Engineer: The target is an excisionase-family DNA binding domain from Campylobacter, possibly one domain of a larger protein. The site consists mostly of helices and loops, and the binder is a nanobody, with each chain numbered sequentially.

Target: MKIIKKLQKDGSFKEQTFYSVDEVAKMHSVTHTTVRLWISKGILKSIKLGKGYYMSKETILDFQKTDGLS

Starting nanobody: QVQLVESGGGLVQAGGSLRLSCAASGSISSDFSMGWYRQAPGKQREVVATSLSDYLNLYADSVKGRFTISRDNDKNTVDLQMNNLKPEDTADYYCRAIKFYDNGRAPSYWGQGTQVTVSS

Here is the predicted structure of the unmutated complex.
């Protein structure tokens, strides 16, 4: 888990939490290979932070939202 | 097969509290994500809180610090304690159980919903 403080226009800070591939795998009871597959297929949006891919809390909640029921 | 039944909705004044309960019938394992979603009139359905595979609970920023999700595997329930309610919390609240697979698409189960109205 990585936490980034983002300065807002009103001068306040908003914390933004990011989770690693392994953490996202635990969240969904899947392997890290499966999470990497989701990223490569565009099913799960990620950003690259240094050497690894990370998913924000907002991305994870959107992934579970499921329009997708869609 | 899983059936989900929500309860605990109603009318409450701003600043008040409600506890929503979701009872699951059928087999759900610890690898299911259980969560609460809401939809206000004219708005898209949004996630409120989710219990991710008995690993971690996540909350929407709008409810963090006010709402608490809890899961009881012995009772086969997932509850949402809602404190310090605001008029903008007014919505239909839905319980959901979802299991993820390699393709990312998940067969999920939804309850029928329970209405929460927060008056100012």
């Amino acid at each position: 888990m990585k936490i980034i403080k983002k300065l807002q226009k009103d001068g306040s800070f908003k914390e933004q939490t990011f989770y690693s591939v392994d953490e996202v795998a635990k969240m969904h009871s899947v392997t890290h290979t499966t999470v990497r597959l989701w990223i490569s297929k565009g099913i799960l949006k990620s950003i690259k932070l240094g050497k690894g891919y990370y998913m924000s809390k907002e991305t994870i909640l959107d992934f579970q939202k499921t329009d997708g029921l869609s | 097969q899983v059936q989900l039944v929500e309860s605990g909705g109603g009318l409450v004044q701003a600043g008040g509290s409600l506890r929503l309960s979701c009872a699951a019938s059928g087999s759900i394992s610890s690898d299911f994500s259980m969560g609460w979603y809401r939809q206000a009139p004219g708005k898209q359905r949004e996630v409120v809180a989710t219990s991710l595979s008995d690993y971690l609970n996540l909350y929407a920023d709008s409810v963090k610090g006010r709402f608490t999700i809890s899961r009881d595997n012995d009772k086969n329930t997932v509850d949402l304690q809602m404190n310090n309610l605001k008029p903008e919390d007014t919505a239909d609240y839905y319980c959901r159980a979802i299991k993820f697979y390699d393709n990312g698409r998940a067969p999920s189960y939804w309850g029928q919903g329970t209405q929460v109205t927060v008056s100012s």

Analyst: All structures and binding outcomes here are computed estimates, and none has been measured.

Engineer: Can I order D54S without losing binding?

Analyst: Yes, predicted binding improves, and D54S joins the baseline. Neither side chain at this CDR2 position keeps steady contact with the target. Binder Lys64 no longer sits near target Lys57, which may ease repulsion, but no direct contact explains the gain.

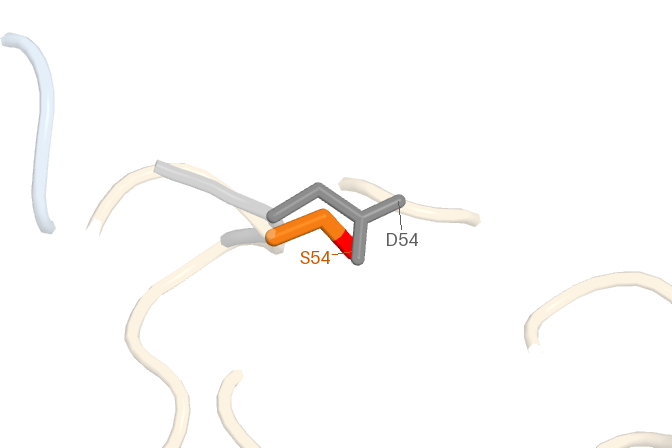
D54S, with no target residue near enough to draw; close-ups show old side chains gray, new ones orange and target residues blue. Dashes in these pictures mark polar contacts in a single prediction; the discussion ignores those that don't recur across predictions.

Engineer: Does D31S increase binding, decrease it or leave it unchanged?

Analyst: Predicted binding decreases sharply. In CDR1, Asp31 rests against target Ser29 and hydrogen-bonds to it, whereas serine only grazes His28 and Ser29. Binder Arg96 and Asp102 also lose hydrogen bonds, so the shorter, neutral side chain may unsettle CDR3 too.

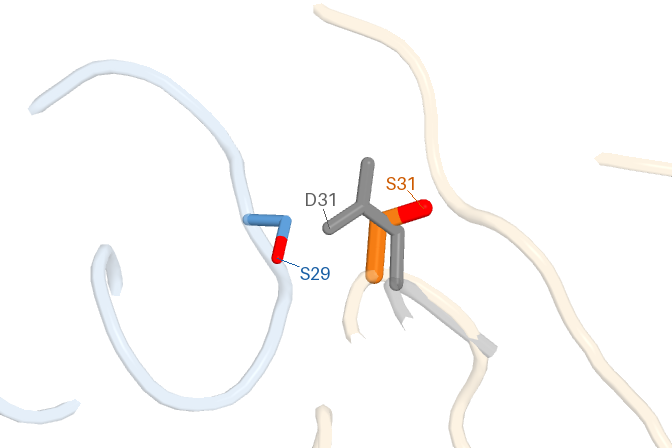
D31S beside target Ser29.

Engineer: How does R96Q+S108Y compare with the baseline?

Analyst: It is predicted to fall far short, with no reliable bound arrangement. In CDR3, Arg96 hydrogen-bonds to the target backbone at Gln64 and Thr66 and forms a salt bridge with Asp67, to which binder Ser108 also bonds. Glutamine removes the charge and tyrosine adds bulk; either could be responsible.

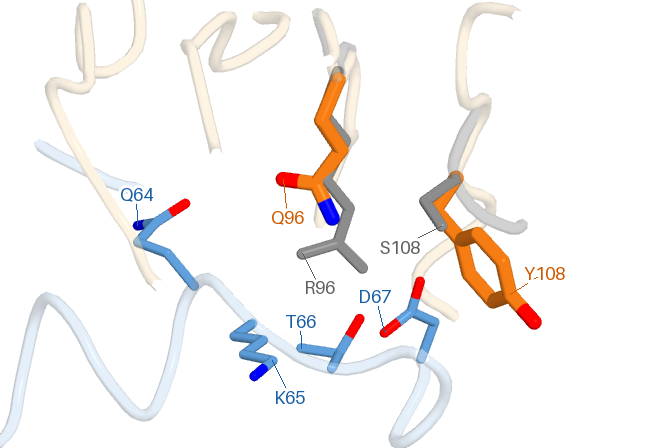
R96Q+S108Y with target Gln64, Lys65, Thr66 and Asp67.

Engineer: Is L58I+R96K safe to order?

Analyst: No, binding is expected to drop steeply, and the nanobody's placement becomes uncertain. Leu58 in CDR2 nestles against target Tyr19, Lys57, Ile60 and Leu61. Isoleucine branches closer to the backbone, while lysine keeps Arg96's charge without its broad hydrogen-bonding group. This round cannot separate those effects.

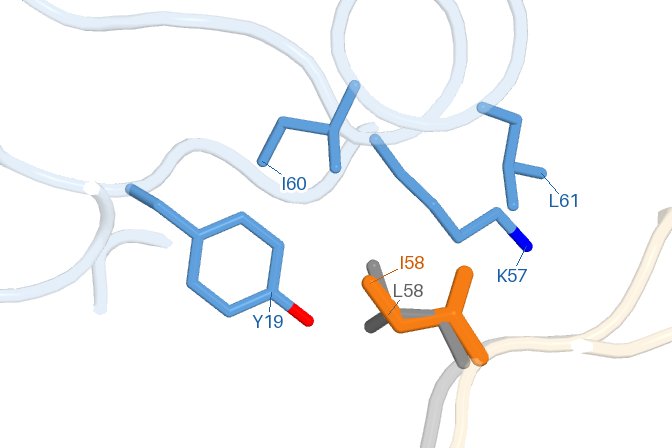
L58I among target Tyr19, Lys57, Ile60 and Leu61.

Engineer: How would you classify R96L+F100M?

Analyst: As a large predicted decrease, with no trustworthy complex. Phe100 in CDR3 lies against target His28, Trp38 and Phe63. Methionine lacks a ring to match those aromatic neighbours, and leucine cannot make Arg96's side-chain hydrogen bonds. Both losses may contribute.

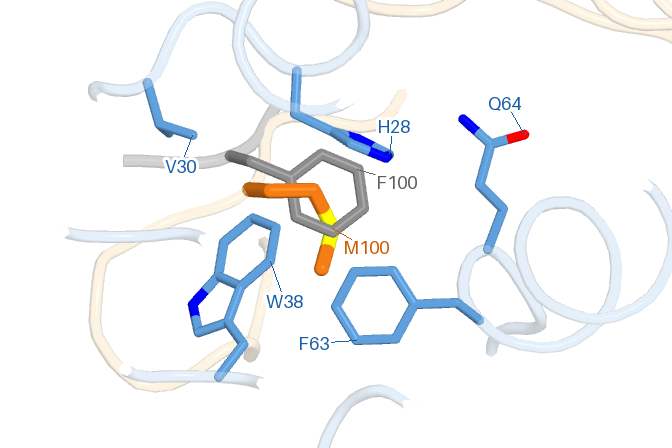
F100M with target His28, Val30, Trp38, Phe63 and Gln64.

Engineer: Where does A106G stand against the baseline?

Analyst: Far below it in predicted affinity. Ala106 in CDR3 only brushes target Gly68, and glycine holds no steady contact. That small loss hardly explains the result. A more flexible loop may shift the interface: binder Ser53 loses its bond to target Met27, while binder Thr50 gains one to target Gln64.

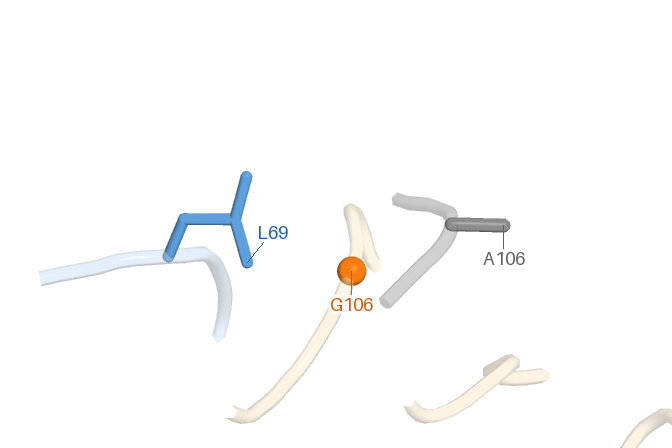
A106G near target Leu69.

Engineer: Could I order A106D and keep binding?

Analyst: No, modelled binding drops heavily, and no dependable pose emerges. Aspartate brings bulk and charge near target Gly68. Together with the glycine result, this suggests that alanine suits the position by being small without loosening the backbone.

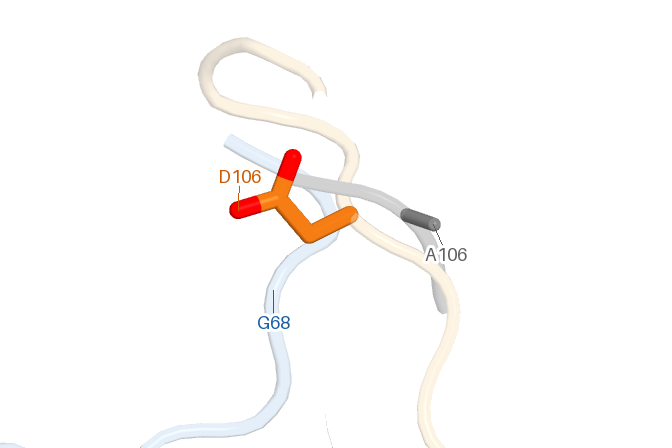
A106D overlaid on the baseline pose, near target Gly68.

Engineer: Which way does D31E+L58M move binding?

Analyst: Strongly down, by prediction. Glu31 still touches target Ser29 but loses the hydrogen bond, as serine did. Met58 keeps leucine's partners and adds target Met27. The missing bond is a plausible cause, though methionine's flexibility could also cost something.

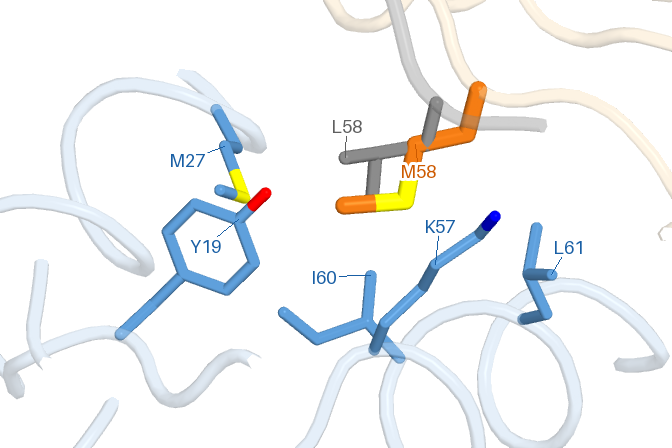
L58M among target Tyr19, Met27, Lys57, Ile60 and Leu61.

Engineer: How does L56D measure up to the baseline?

Analyst: Its computed affinity is much lower. Leu56 in CDR2 leans on target Tyr19, while aspartate finds no lasting partner, probably because a charged group is a poor cover for that ring. New hydrogen bonds from binder Ser54 and Tyr55 to target Lys26 and Glu23 apparently do not compensate.

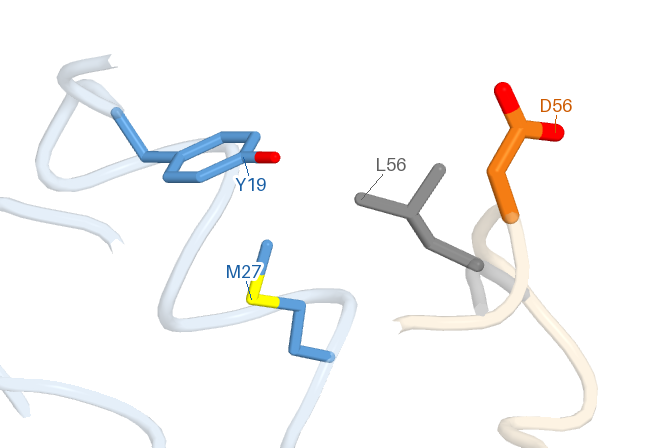
L56D with target Tyr19 and Met27.

Engineer: Can I order L58I+D102E without risking binding?

Analyst: No, a large loss is predicted, with the binding geometry unresolved. Asp102 in CDR3 sits against target Val30 and Thr31 and hydrogen-bonds to Thr31 and Thr34. The longer glutamate may overshoot these partners, but L58I appears in another poor pairing and could account for the loss itself.

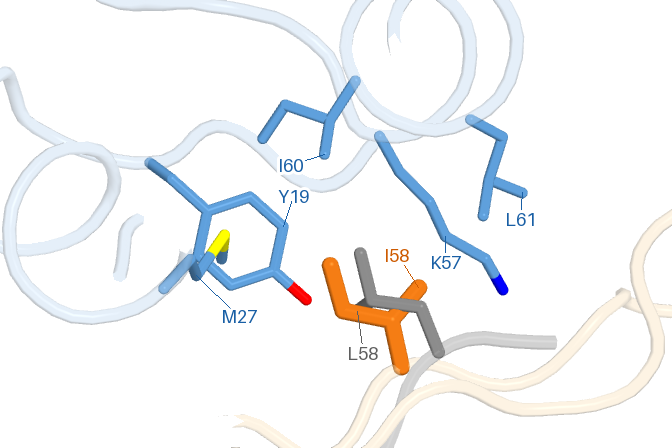
L58I with target Tyr19, Met27, Lys57, Ile60 and Leu61.

Engineer: Classify L58V on its own.

Analyst: Greatly decreased in the prediction, with no convincing placement. Valine is shorter than leucine and probably cannot fill the patch around target Tyr19, Ile60 and Leu61. It also shares isoleucine's early branching, so shape seems to matter beyond hydrophobicity.

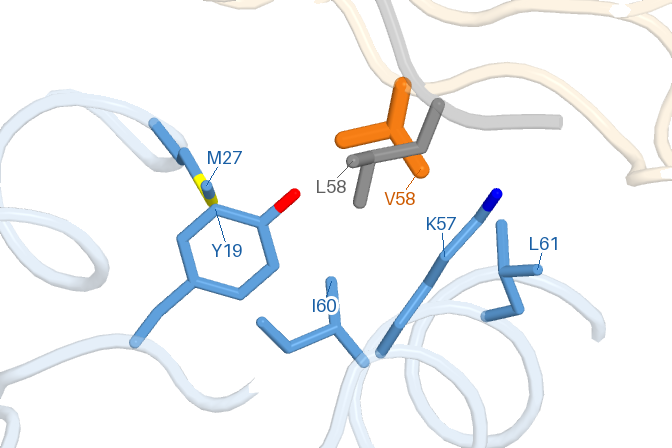
L58V among target Tyr19, Met27, Lys57, Ile60 and Leu61.

Engineer: How does S33E+R96K compare?

Analyst: It is expected to trail the baseline badly, and its contacts cannot be assigned reliably. Ser33 in CDR1 lightly touches target Met27 and Gln64. Glutamate might bury an unpaired charge there, or lysine might disrupt Arg96's bonds to the target backbone; neither edit is tested alone.

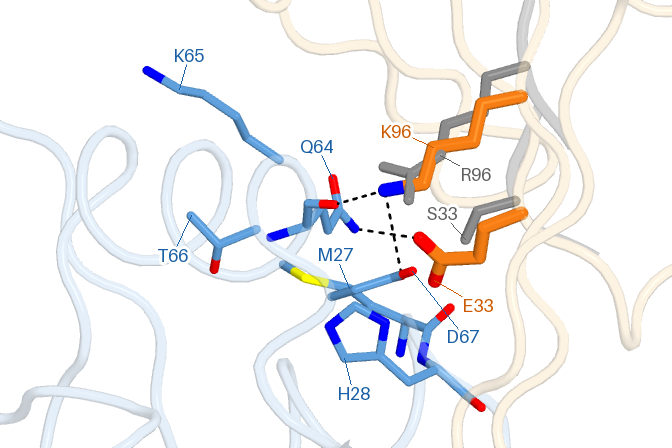
S33E+R96K with target Met27, His28 and Gln64 through Asp67.

Engineer: Would binding survive if I order S33N+Y101L?

Analyst: Yes, it is predicted to improve, and both edits enter the baseline. Asn33 turns serine's glancing contact with target Gln64 into a hydrogen bond, a natural pairing of neutral amides. In CDR3, Tyr101 skims target Val30, Thr34 and Trp38, and leucine skims only Val30 and Thr34. The new bond may drive the gain, but neither edit is isolated. Meanwhile, binder Leu58 loses contact with target Leu61, and binder Arg96 its salt bridge to target Asp67.

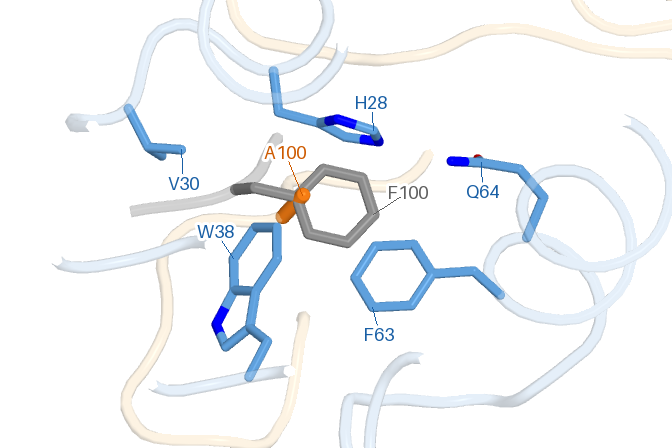
F100A with target His28, Val30, Trp38, Phe63 and Gln64.

Engineer: F100A comes just before that pair, on the baseline carrying only D54S. What is its effect?

Analyst: A large predicted decrease, without a credible bound structure, so it is not carried into S33N+Y101L. Alanine removes the ring that meets target His28, Trp38 and Phe63, probably leaving that aromatic patch unfilled.

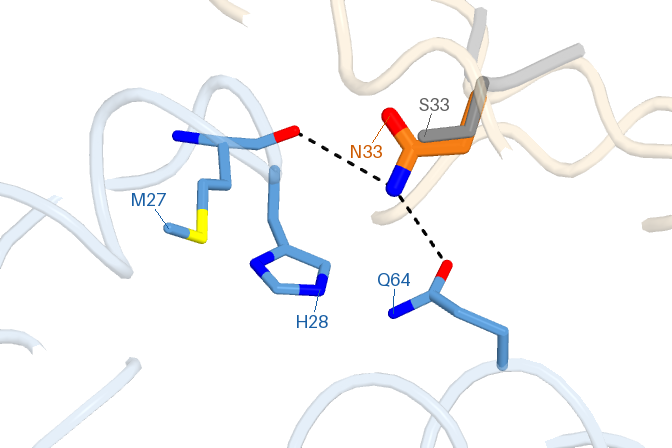
S33N with target Met27, His28 and Gln64.

Engineer: How does D102P compare with the baseline carrying S33N+D54S+Y101L?

Analyst: It falls short in predicted affinity. Proline gives up aspartate's hydrogen bonds to target Thr31 and Thr34, along with its packing against Val30 and Thr31. Its backbone bonds to target Trp38 instead, apparently an incomplete replacement, and binder Phe100 and Ala106 lose contact with target Leu69.

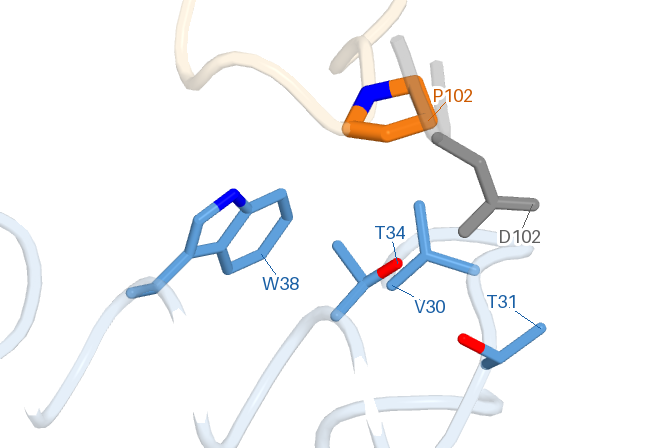
D102P with target Val30, Thr31, Thr34 and Trp38.

Engineer: Can I order P107Y without giving up binding?

Analyst: Yes, predicted binding holds about steady, though the baseline keeps proline. Pro107 in CDR3 has no stable target contact. Tyrosine reaches target Leu69, as does binder Arg105, but binder Phe100 and Ala106 let go of it, which looks like an even trade.

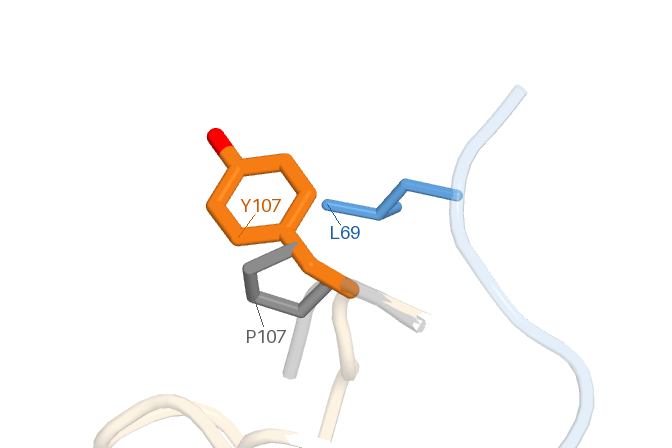
P107Y beside target Leu69.

Engineer: Which design is best overall?

Analyst: The one carrying S33N+D54S+Y101L. Its predicted binding is far better than the starting design's, and its interface is modelled confidently.

Final nanobody: QVQLVESGGGLVQAGGSLRLSCAASGSISSDFNMGWYRQAPGKQREVVATSLSSYLNLYADSVKGRFTISRDNDKNTVDLQMNNLKPEDTADYYCRAIKFLDNGRAPSYWGQGTQVTVSS

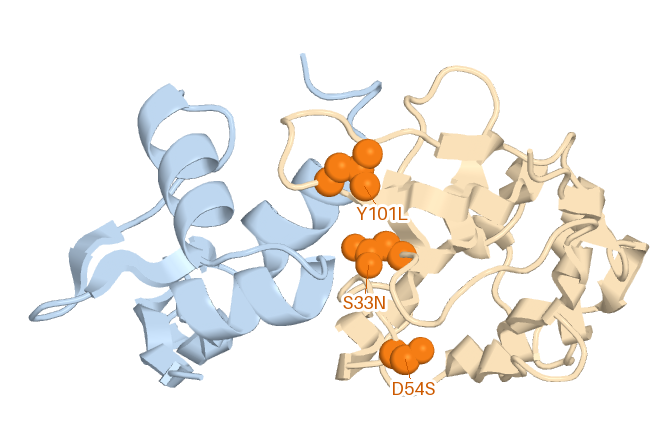
The final complex, with the target pale blue, the binder pale orange and side chains that differ from the start as orange spheres.

Engineer: What does this target want from a binder?

Analyst: The predictions favor well-fitted hydrophobic side chains: binder Leu56 and Leu58 on the patch around target Tyr19, and binder Phe100 against target His28, Trp38 and Phe63. For polar contacts, they favor binder Asp31 beside target Ser29 and binder Asp102 bonding to target Thr31 and Thr34. Binder Asn33 and Arg96 appear to suit the side chain and backbone of target Gln64, respectively, though that evidence comes only from paired edits. They also favor serine at binder position 54 and alanine at 106, while 107 tolerates tyrosine.

On the binder, the predictions argue against shrinking Leu58 or Phe100, putting aspartate at 56 or 106, and introducing serine at 31, proline at 102 or glycine at 106.